# A helical minibinder against acyl carrier protein

The starting design is an 80-residue minibinder that lays two helices against a bacterial acyl carrier protein.

Target sequence: MVLEKIKKIVVEQLGVEEEEVSMESSFIDDLGADSLDIVELIMALEEEFDIEIPDDEAEKISTVNDVVEYVKNNS

Starting design: SEEEEEIEEELEREKRRIKEELRPVYERLQESERRKYREAGLYDEDIEKEIFKKVFGKYKALFEARMREARREVYRRYRQ

Co-folded model of the target and the binder:
């Protein structure tokens, strides 16, 4: 499932526990990411789902839900 | 094959190394962009989104170039 794959990537990239990750989780505010962590997360998502996330869409990503919605609408 | 698995493992190690090496480069790219806006008297929080977009593209290009080079190096070793 898309959500399960996204959670796995978030856990791996940010070094957090799976139970810390919810749809409402903010990468910076809740999960301790800095801006490079977000860049690397986006690149991992592009590879996993074989998609490209343009710069202007990447800047809008702040929560797990933002990623889930983007992947659902673009894969 | 065993050779393909070894290559994939080496490429994964190279990817981790490149990310570690590029973290300070990313930070310098951000600060370089921020400095341009500060010196022009145009810096505020709204400019951070423009900085992110510009640096994101530069970082991806740099990372991809480094990975291309790493792939060539890894495959060269397995041909010898």
């Amino acid at each position: 499932m898309v959500l399960e794959k996204i959670k796995k990537i978030v856990v791996e990239q940010l070094g957090v526990e799976e139970e810390e990750v919810s749809m409402e989780s903010s990468f910076i505010d809740d999960l301790g990411a800095d801006s490079l962590d977000i860049v690397e997360l986006i690149m991992a998502l592009e590879e996993e789902f074989d998609i490209e996330i343009p710069d202007d869409e990447a800047e809008k990503i702040s929560t797990v839900n933002d990623v889930v919605e983007y992947v659902k609408n673009n894969s | 094959s065993e050779e393909e698995e070894e290559i994939e493992e080496e490429l994964e190690r190279e990817k981790r190394r490149i990310k570690e090496e590029l973290r300070p480069v990313y930070e310098r790219l951000q600060e370089s962009e921020r400095r341009k806006y500060r010196e022009a008297g145009l810096y505020d929080e709204d400019i951070e989104k423009e900085i992110f977009k510009k640096v994101f593209g530069k970082y991806k290009a740099l990372f991809e170039a480094r990975m291309r080079e790493a792939r060539r190096e890894v495959y060269r070793r397995y041909r010898q």

On binder helix 1, R23 forms salt bridges with target D34 and D37, while Y26 and Q30 hydrogen-bond to target S35. On helix 2, F52, F56, Y59 and F63 cover a hydrophobic strip that includes target L36, V39, I42 and M43. Binder lysines meet the acidic residues around it.

All structures and outcomes here come from computation, not from an assay. Each trial is compared with the incumbent, the best design up to that point.

## The hydrophobic strip and its surroundings

Trial 1. Is Y26V/K60R likely to gain or lose affinity for the target?

Prediction: It is likely to lose a great deal. In the incumbent, binder Y26 hydrogen-bonds to target S35 and lies against L36 and V39, while binder K60 touches target M43 and pairs with E46. The variant cannot be placed reliably, so its contacts are unknown. Valine lacks tyrosine's reach and hydroxyl, making it the likelier cause, but neither change is tested alone.

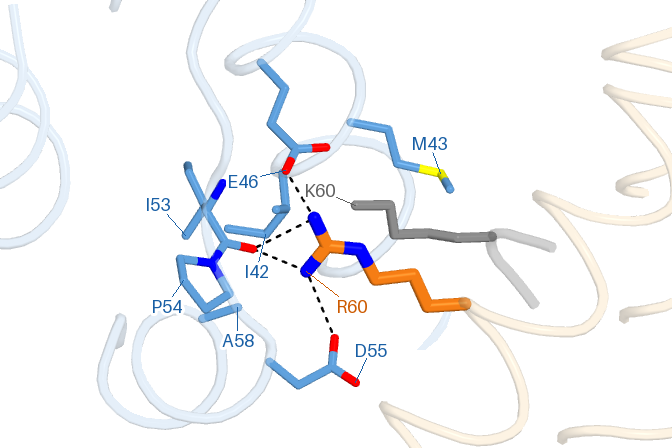
K60R near target M43 and E46, with the old side chain gray, the new one orange and target residues blue. These views use one predicted model apiece and draw its polar contacts as dashes; the text goes by what most predictions agree on, which may be fewer bonds.

Trial 2. Does F56L/E64Y/Y78N sacrifice binding strength?

Prediction: No, modelled strength improves, and this becomes the incumbent. Binder L56 keeps target V39 and D55 but gives up I42 and A58. Binder Y64 rests on target M43, where glutamate made no lasting contact, and binder K53 gains a salt bridge to target D56. Position 78 stays out of contact. Replacing an acid with a ring that covers methionine plausibly suits this acidic target, though the changes share the credit.

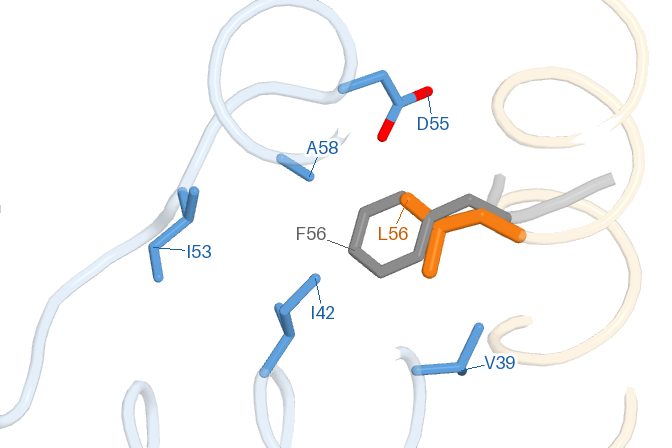
F56L beside target V39, I42, D55 and A58.

Trial 3. If only variants that improve binding are worth keeping, does F52Y/L56F qualify?

Prediction: It doesn't; computed binding falls sharply. Binder F52 nestles among target I38, V39, A58 and E59, whereas tyrosine loses I38 and A58 and touches S35. Binder F56 recovers target I42 and A58, and binder Y64 gains a hydrogen bond to target E46, yet these do not compensate. The added hydroxyl may fit poorly at 52, or the two rings may crowd each other.

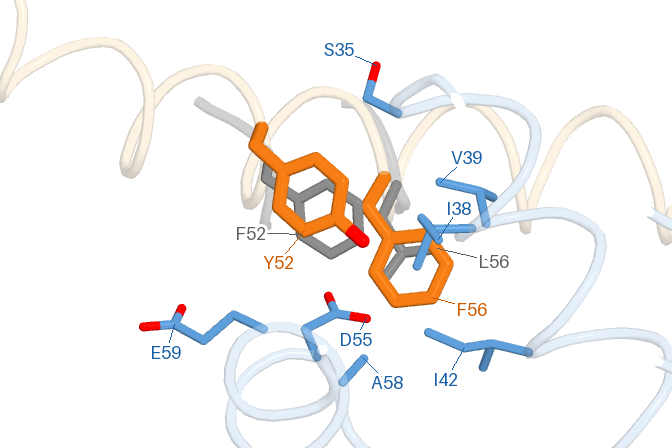
F52Y and L56F with target S35, I38, V39, I42, D55, A58 and E59.

Trial 4. Would S32E bind the target better or worse than the incumbent?

Prediction: Neither; it is expected to bind about the same and is not kept. Neither serine nor glutamate at this helix 1 position engages the target, so the added charge probably has little to act on.

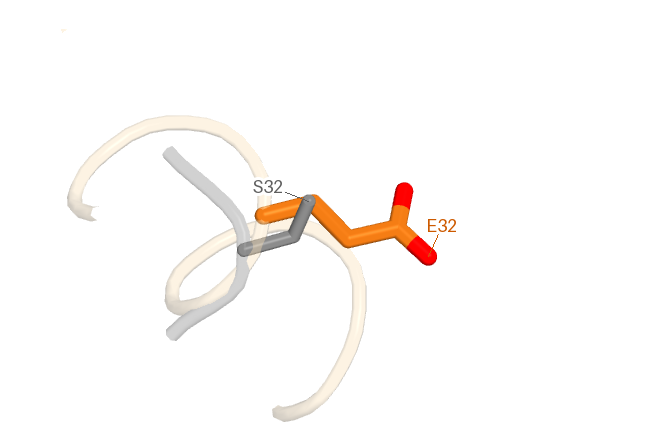
S32E, with no target residue close enough to draw.

## The acidic rim and the helices facing it

Trial 5. What verdict does L56K earn for binding the target?

Prediction: Favourable; modelled binding goes up, and this is the new incumbent. Leucine at binder position 56 simply touches target V39 and D55. Lysine keeps V39, reaches I42 and forms a salt bridge with D55, while binder Y59 settles against target E40. This lone change suggests that the site suits a long carbon chain over the hydrophobic strip with a positive tip at its acidic edge.

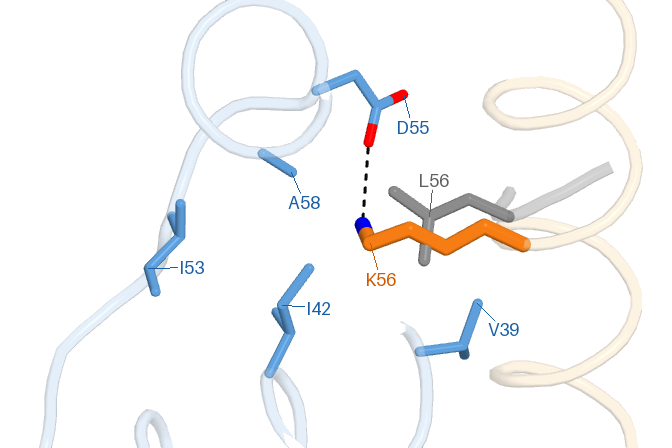
L56K among target V39, I42, D55 and A58.

Trial 6. How does R23V/Y64R affect recognition of the target?

Prediction: Computed recognition suffers badly. Binder V23 still touches target L36 but cannot make arginine's salt bridges to D34 and D37. Binder Y64 lies on target M43 and, in this incumbent, hydrogen-bonds to E47; arginine there holds no contact. Both helices lose a grip, and either loss could drive the drop.

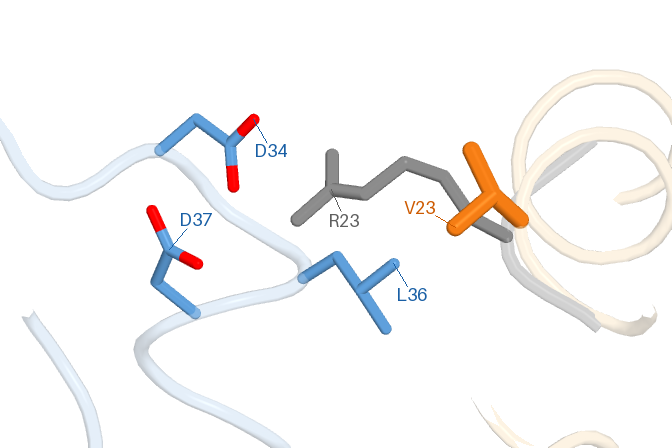
R23V facing target D34, L36 and D37.

Trial 7. Is K19Q/K53V likely to gain or lose affinity?

Prediction: It is likely to gain, and it takes over as the incumbent. Binder Q19 leans on target E40 as lysine did. Binder V53 stays against target D55 but gives up the salt bridge to D56. Elsewhere, binder F52 picks up target S35 and binder K56 loses target I42. The contacts do not clearly explain the gain, and neither change is isolated.

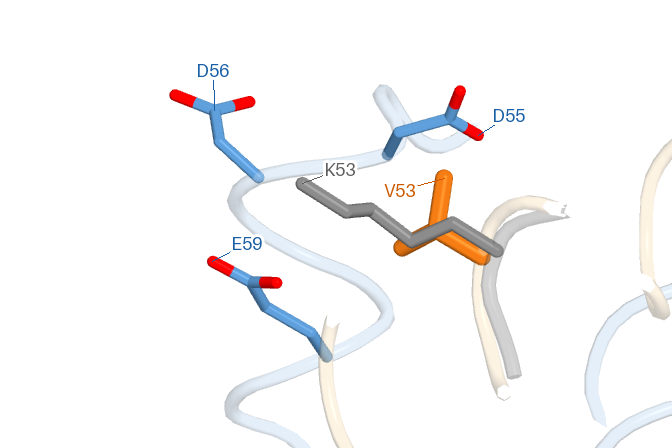
K53V near target D55, D56 and E59.

Trial 8. Does E6R/R35K sacrifice binding strength?

Prediction: No, modelled strength is preserved, and the incumbent stays. Both positions lie on binder helix 1 and have no steady partner on the target before or after. Extra positive charge seems to do little without an acid to pair with.

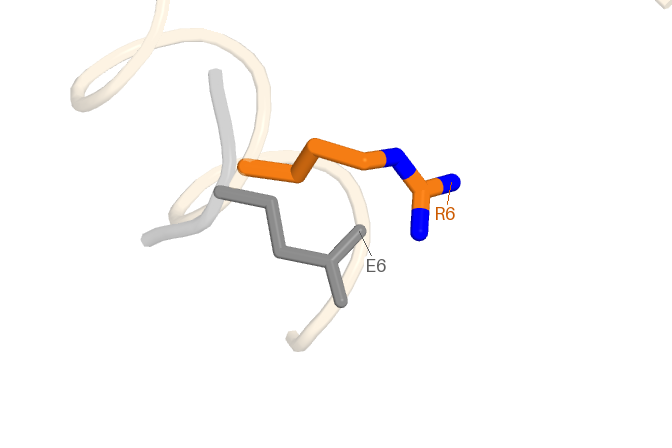
E6R, with no target residue in range.

Trial 9. Does E9R/K56L qualify as an improvement in binding?

Prediction: It doesn't; computed binding goes down. Binder position 9 is out of contact either way. Binder L56 keeps target V39 but forfeits the salt bridge to D55, and a new contact between binder V53 and target E59 does not make up for it. The lost charge pair is the likely cause, since this reverses the change from trial 5.

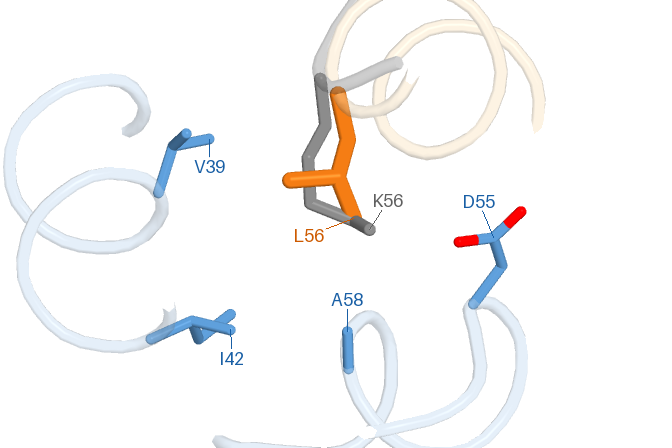
K56L beside target V39, I42, D55 and A58.

Trial 10. Would D44N bind better or worse than the incumbent?

Prediction: Neither; expected binding is about the same, so the change is set aside. The residue sits in the loop between the binder's helices, and neither the acid nor its neutral amide engages the target.

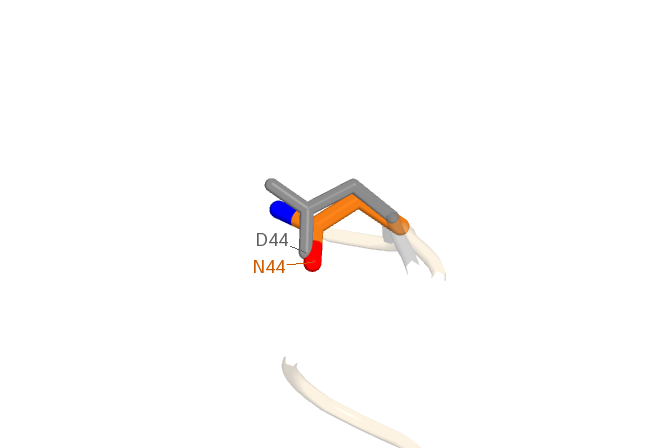
D44N, with no target residue near enough to show.

Trial 11. What verdict does K54Y/K56L earn?

Prediction: Unfavourable; modelled binding goes down. Binder position 54 finds no partner as lysine or tyrosine. Binder L56 touches target V39 and D55 without the salt bridge, and binder F52 slips off target I38. Binder V53 gains target E59, and binder K60 now pairs with target D55. That substitute bridge apparently cannot replace what lysine offers at 56.

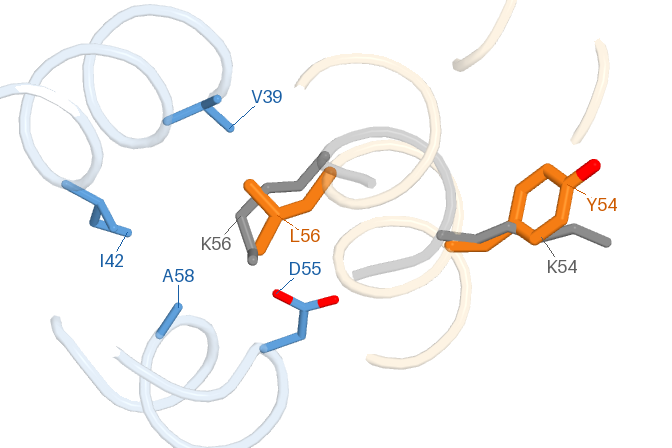
K56L and K54Y, shown with target V39, I42, D55 and A58.

Trial 12. How does A65P affect recognition of the target?

Prediction: Computed recognition looks essentially the same, and the incumbent stands. Binder position 65 has no lasting target contact with either residue. Proline usually strains a helix, so this result should not be read as evidence that helix 2 stays equally stable.

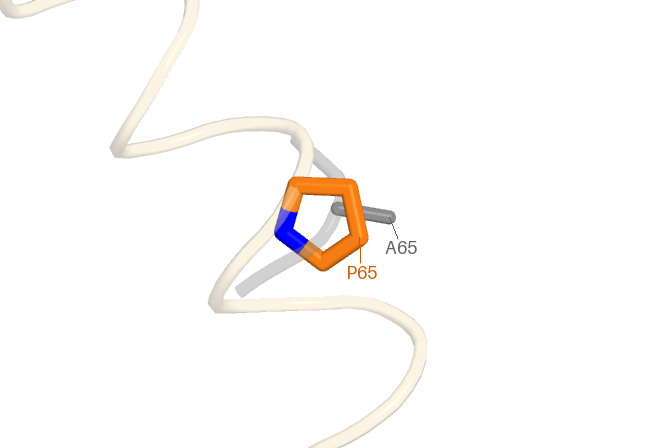
A65P, with no target residue within drawing distance.

Trial 13. Is R13E/K56L likely to gain or lose affinity?

Prediction: It is likely to lose affinity. The charge reversal at binder position 13 involves no target contact. Binder L56 lies against target V39 and D55, and binder V53 reaches target E59, but the salt bridge from 56 is gone. A similar loss with a different companion change strengthens the case against leucine.

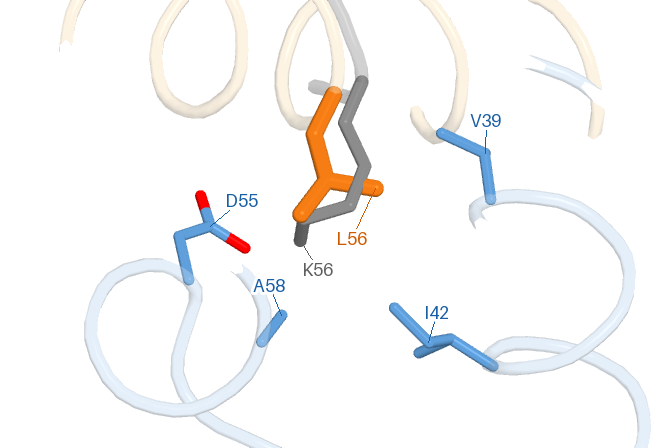
K56L with target V39, I42, D55 and A58 around it.

## The two helices along the binding face

Trial 14. Does E6R/S32E sacrifice binding strength?

Prediction: No, modelled strength is preserved, and neither change is adopted. Both helix 1 positions remain clear of the target, in keeping with trials 4 and 8.

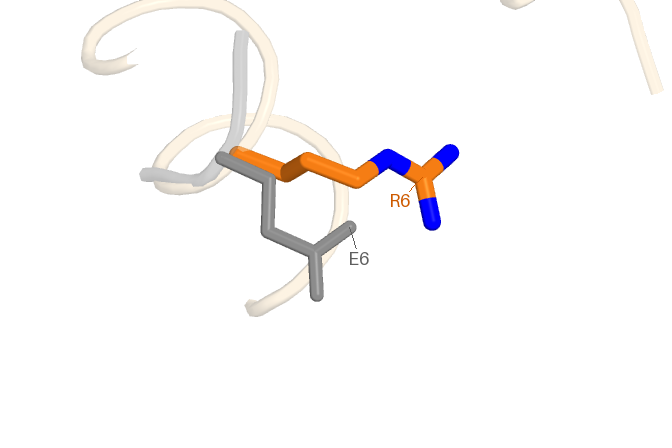
E6R, with no target residue close by to draw.

Trial 15. Does R35K/K56L/R68E qualify as an improvement in binding?

Prediction: It doesn't; computed binding falls. Binder positions 35 and 68 are out of contact throughout. Binder L56 retains target V39 and D55 but cannot pair with the acid. Binder V53 gains target E59, while binder Y59 no longer rests against target E40. The missing charge at 56 is again the simplest explanation.

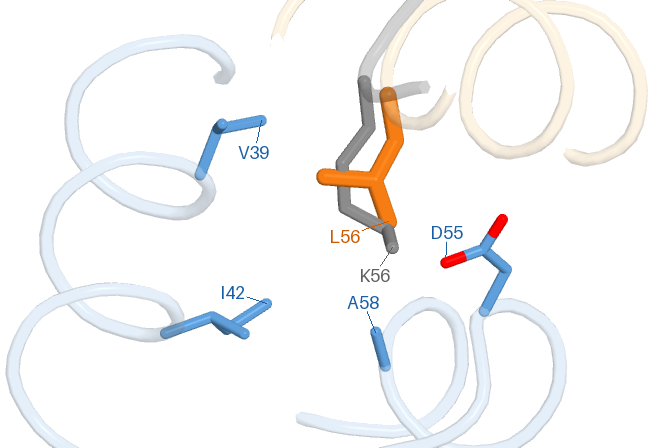
K56L next to target V39, I42, D55 and A58.

Trial 16. Would K49A/K56E/F63L bind better or worse than the incumbent?

Prediction: It is expected to bind far worse, and in a different pose. Binder A49 loses lysine's contact with target E59. Binder E56 leaves target V39 and D55 for I28 and a hydrogen bond to S35. Binder L63 lands on target S35, L36 and V39, whereas phenylalanine covered M43. Repulsion between binder E56 and target D55 could drive the shift, but the other changes may contribute.

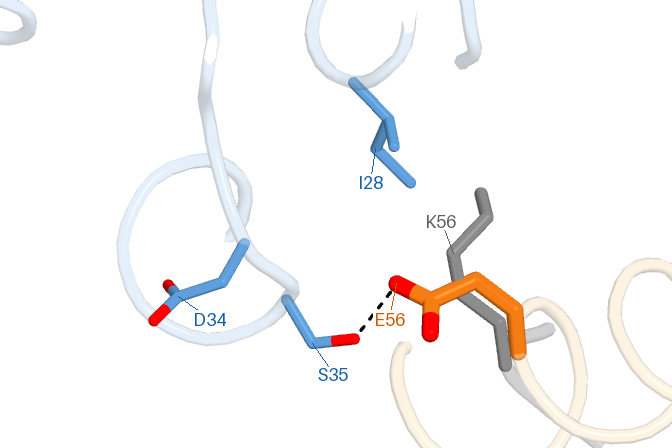
K56E near target I28, D34 and S35, with the old binder laid onto the new pose.

Trial 17. What verdict does E73R earn?

Prediction: Neutral; modelled binding is flat, and the incumbent remains. This position, late in binder helix 2, meets no target residue steadily with either charge.

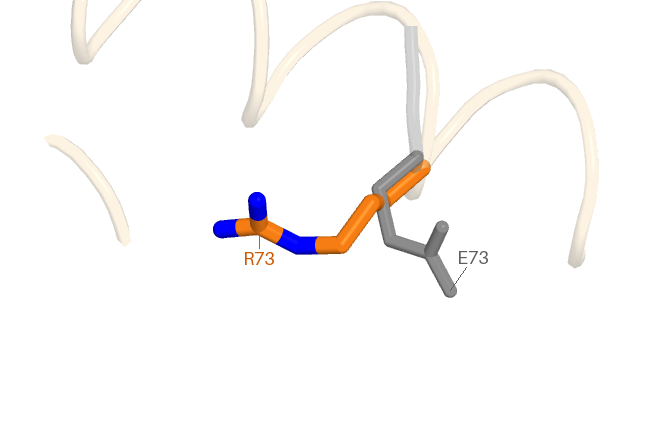
E73R, with no target residue near enough to appear.

Trial 18. How does V53R affect recognition of the target?

Prediction: Computed recognition suffers. Binder R53 keeps valine's contact with target D55 and adds a salt bridge to E59. However, binder K49 loses target E59, and binder F52 loses target S35 and I38. The long side chain may displace its neighbours, at a cost greater than the bridge repays. That would also fit the gain in trial 7, where valine replaces lysine.

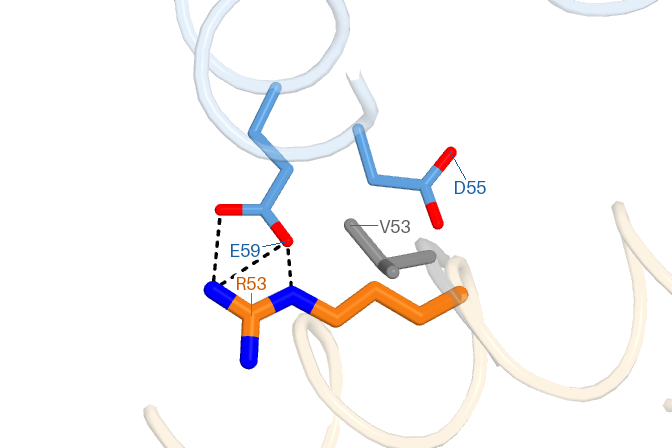
V53R facing target D55 and E59.

Trial 19. Is E12A/E20A likely to gain or lose affinity?

Prediction: Likely neither; affinity probably holds, and the incumbent is kept. Neither the glutamates nor the alanines on binder helix 1 engage the target, so trimming negative charge there seems to matter little.

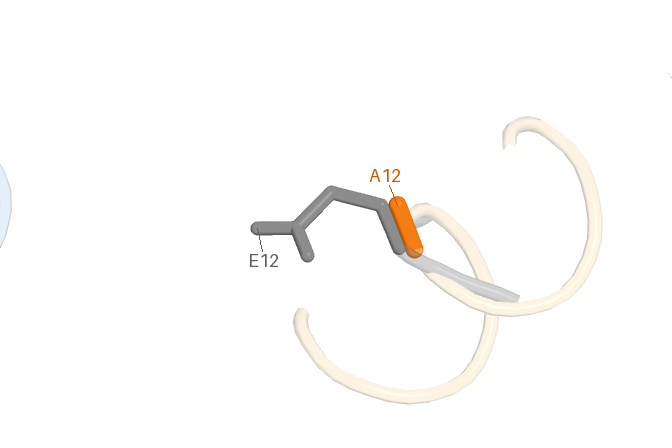
E12A, with no target residue close enough to include.

## The interface as a whole

The best design comes from trial 7 and carries K19Q/K53V/F56K/E64Y/Y78N relative to the start. It is predicted to bind far better than the starting design, with a confidently modelled interface.

Final design: SEEEEEIEEELEREKRRIQEELRPVYERLQESERRKYREAGLYDEDIEKEIFVKVKGKYKALFYARMREARREVYRRNRQ

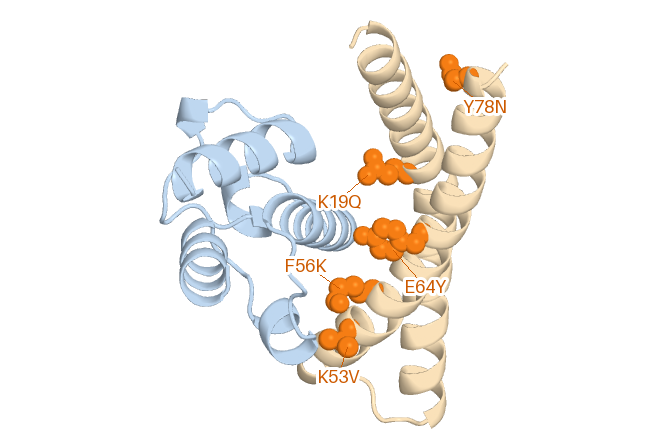
The whole final complex, with the target pale blue, the binder pale orange and side chains that differ from the start as orange spheres.

The predictions favor aromatic cover over the target's hydrophobic strip: binder F52 at target I38, V39 and A58, binder Y26 and Y59 over target L36 and V39, and binder F63 and Y64 on target M43. The hydroxyls of binder Y26 and Y59 also bond to target S35 and E40, respectively. Support for these residues comes from contacts and combined changes, so their individual worth is uncertain.

At the rim, the predictions favor well-placed positive charges. The clearest is binder K56, which spans target V39 and D55. Binder R23 pairs with target D34 and D37, and binder K60 with target E46. Position 53 does better with compact valine than with arginine, even though arginine makes a salt bridge.

The predictions argue against leucine at 56 and arginine at 53. They also disfavor the combinations that shorten Y26, remove R23, put tyrosine at 52 or place an acid at 56. Charge changes away from the interface bring no computed benefit.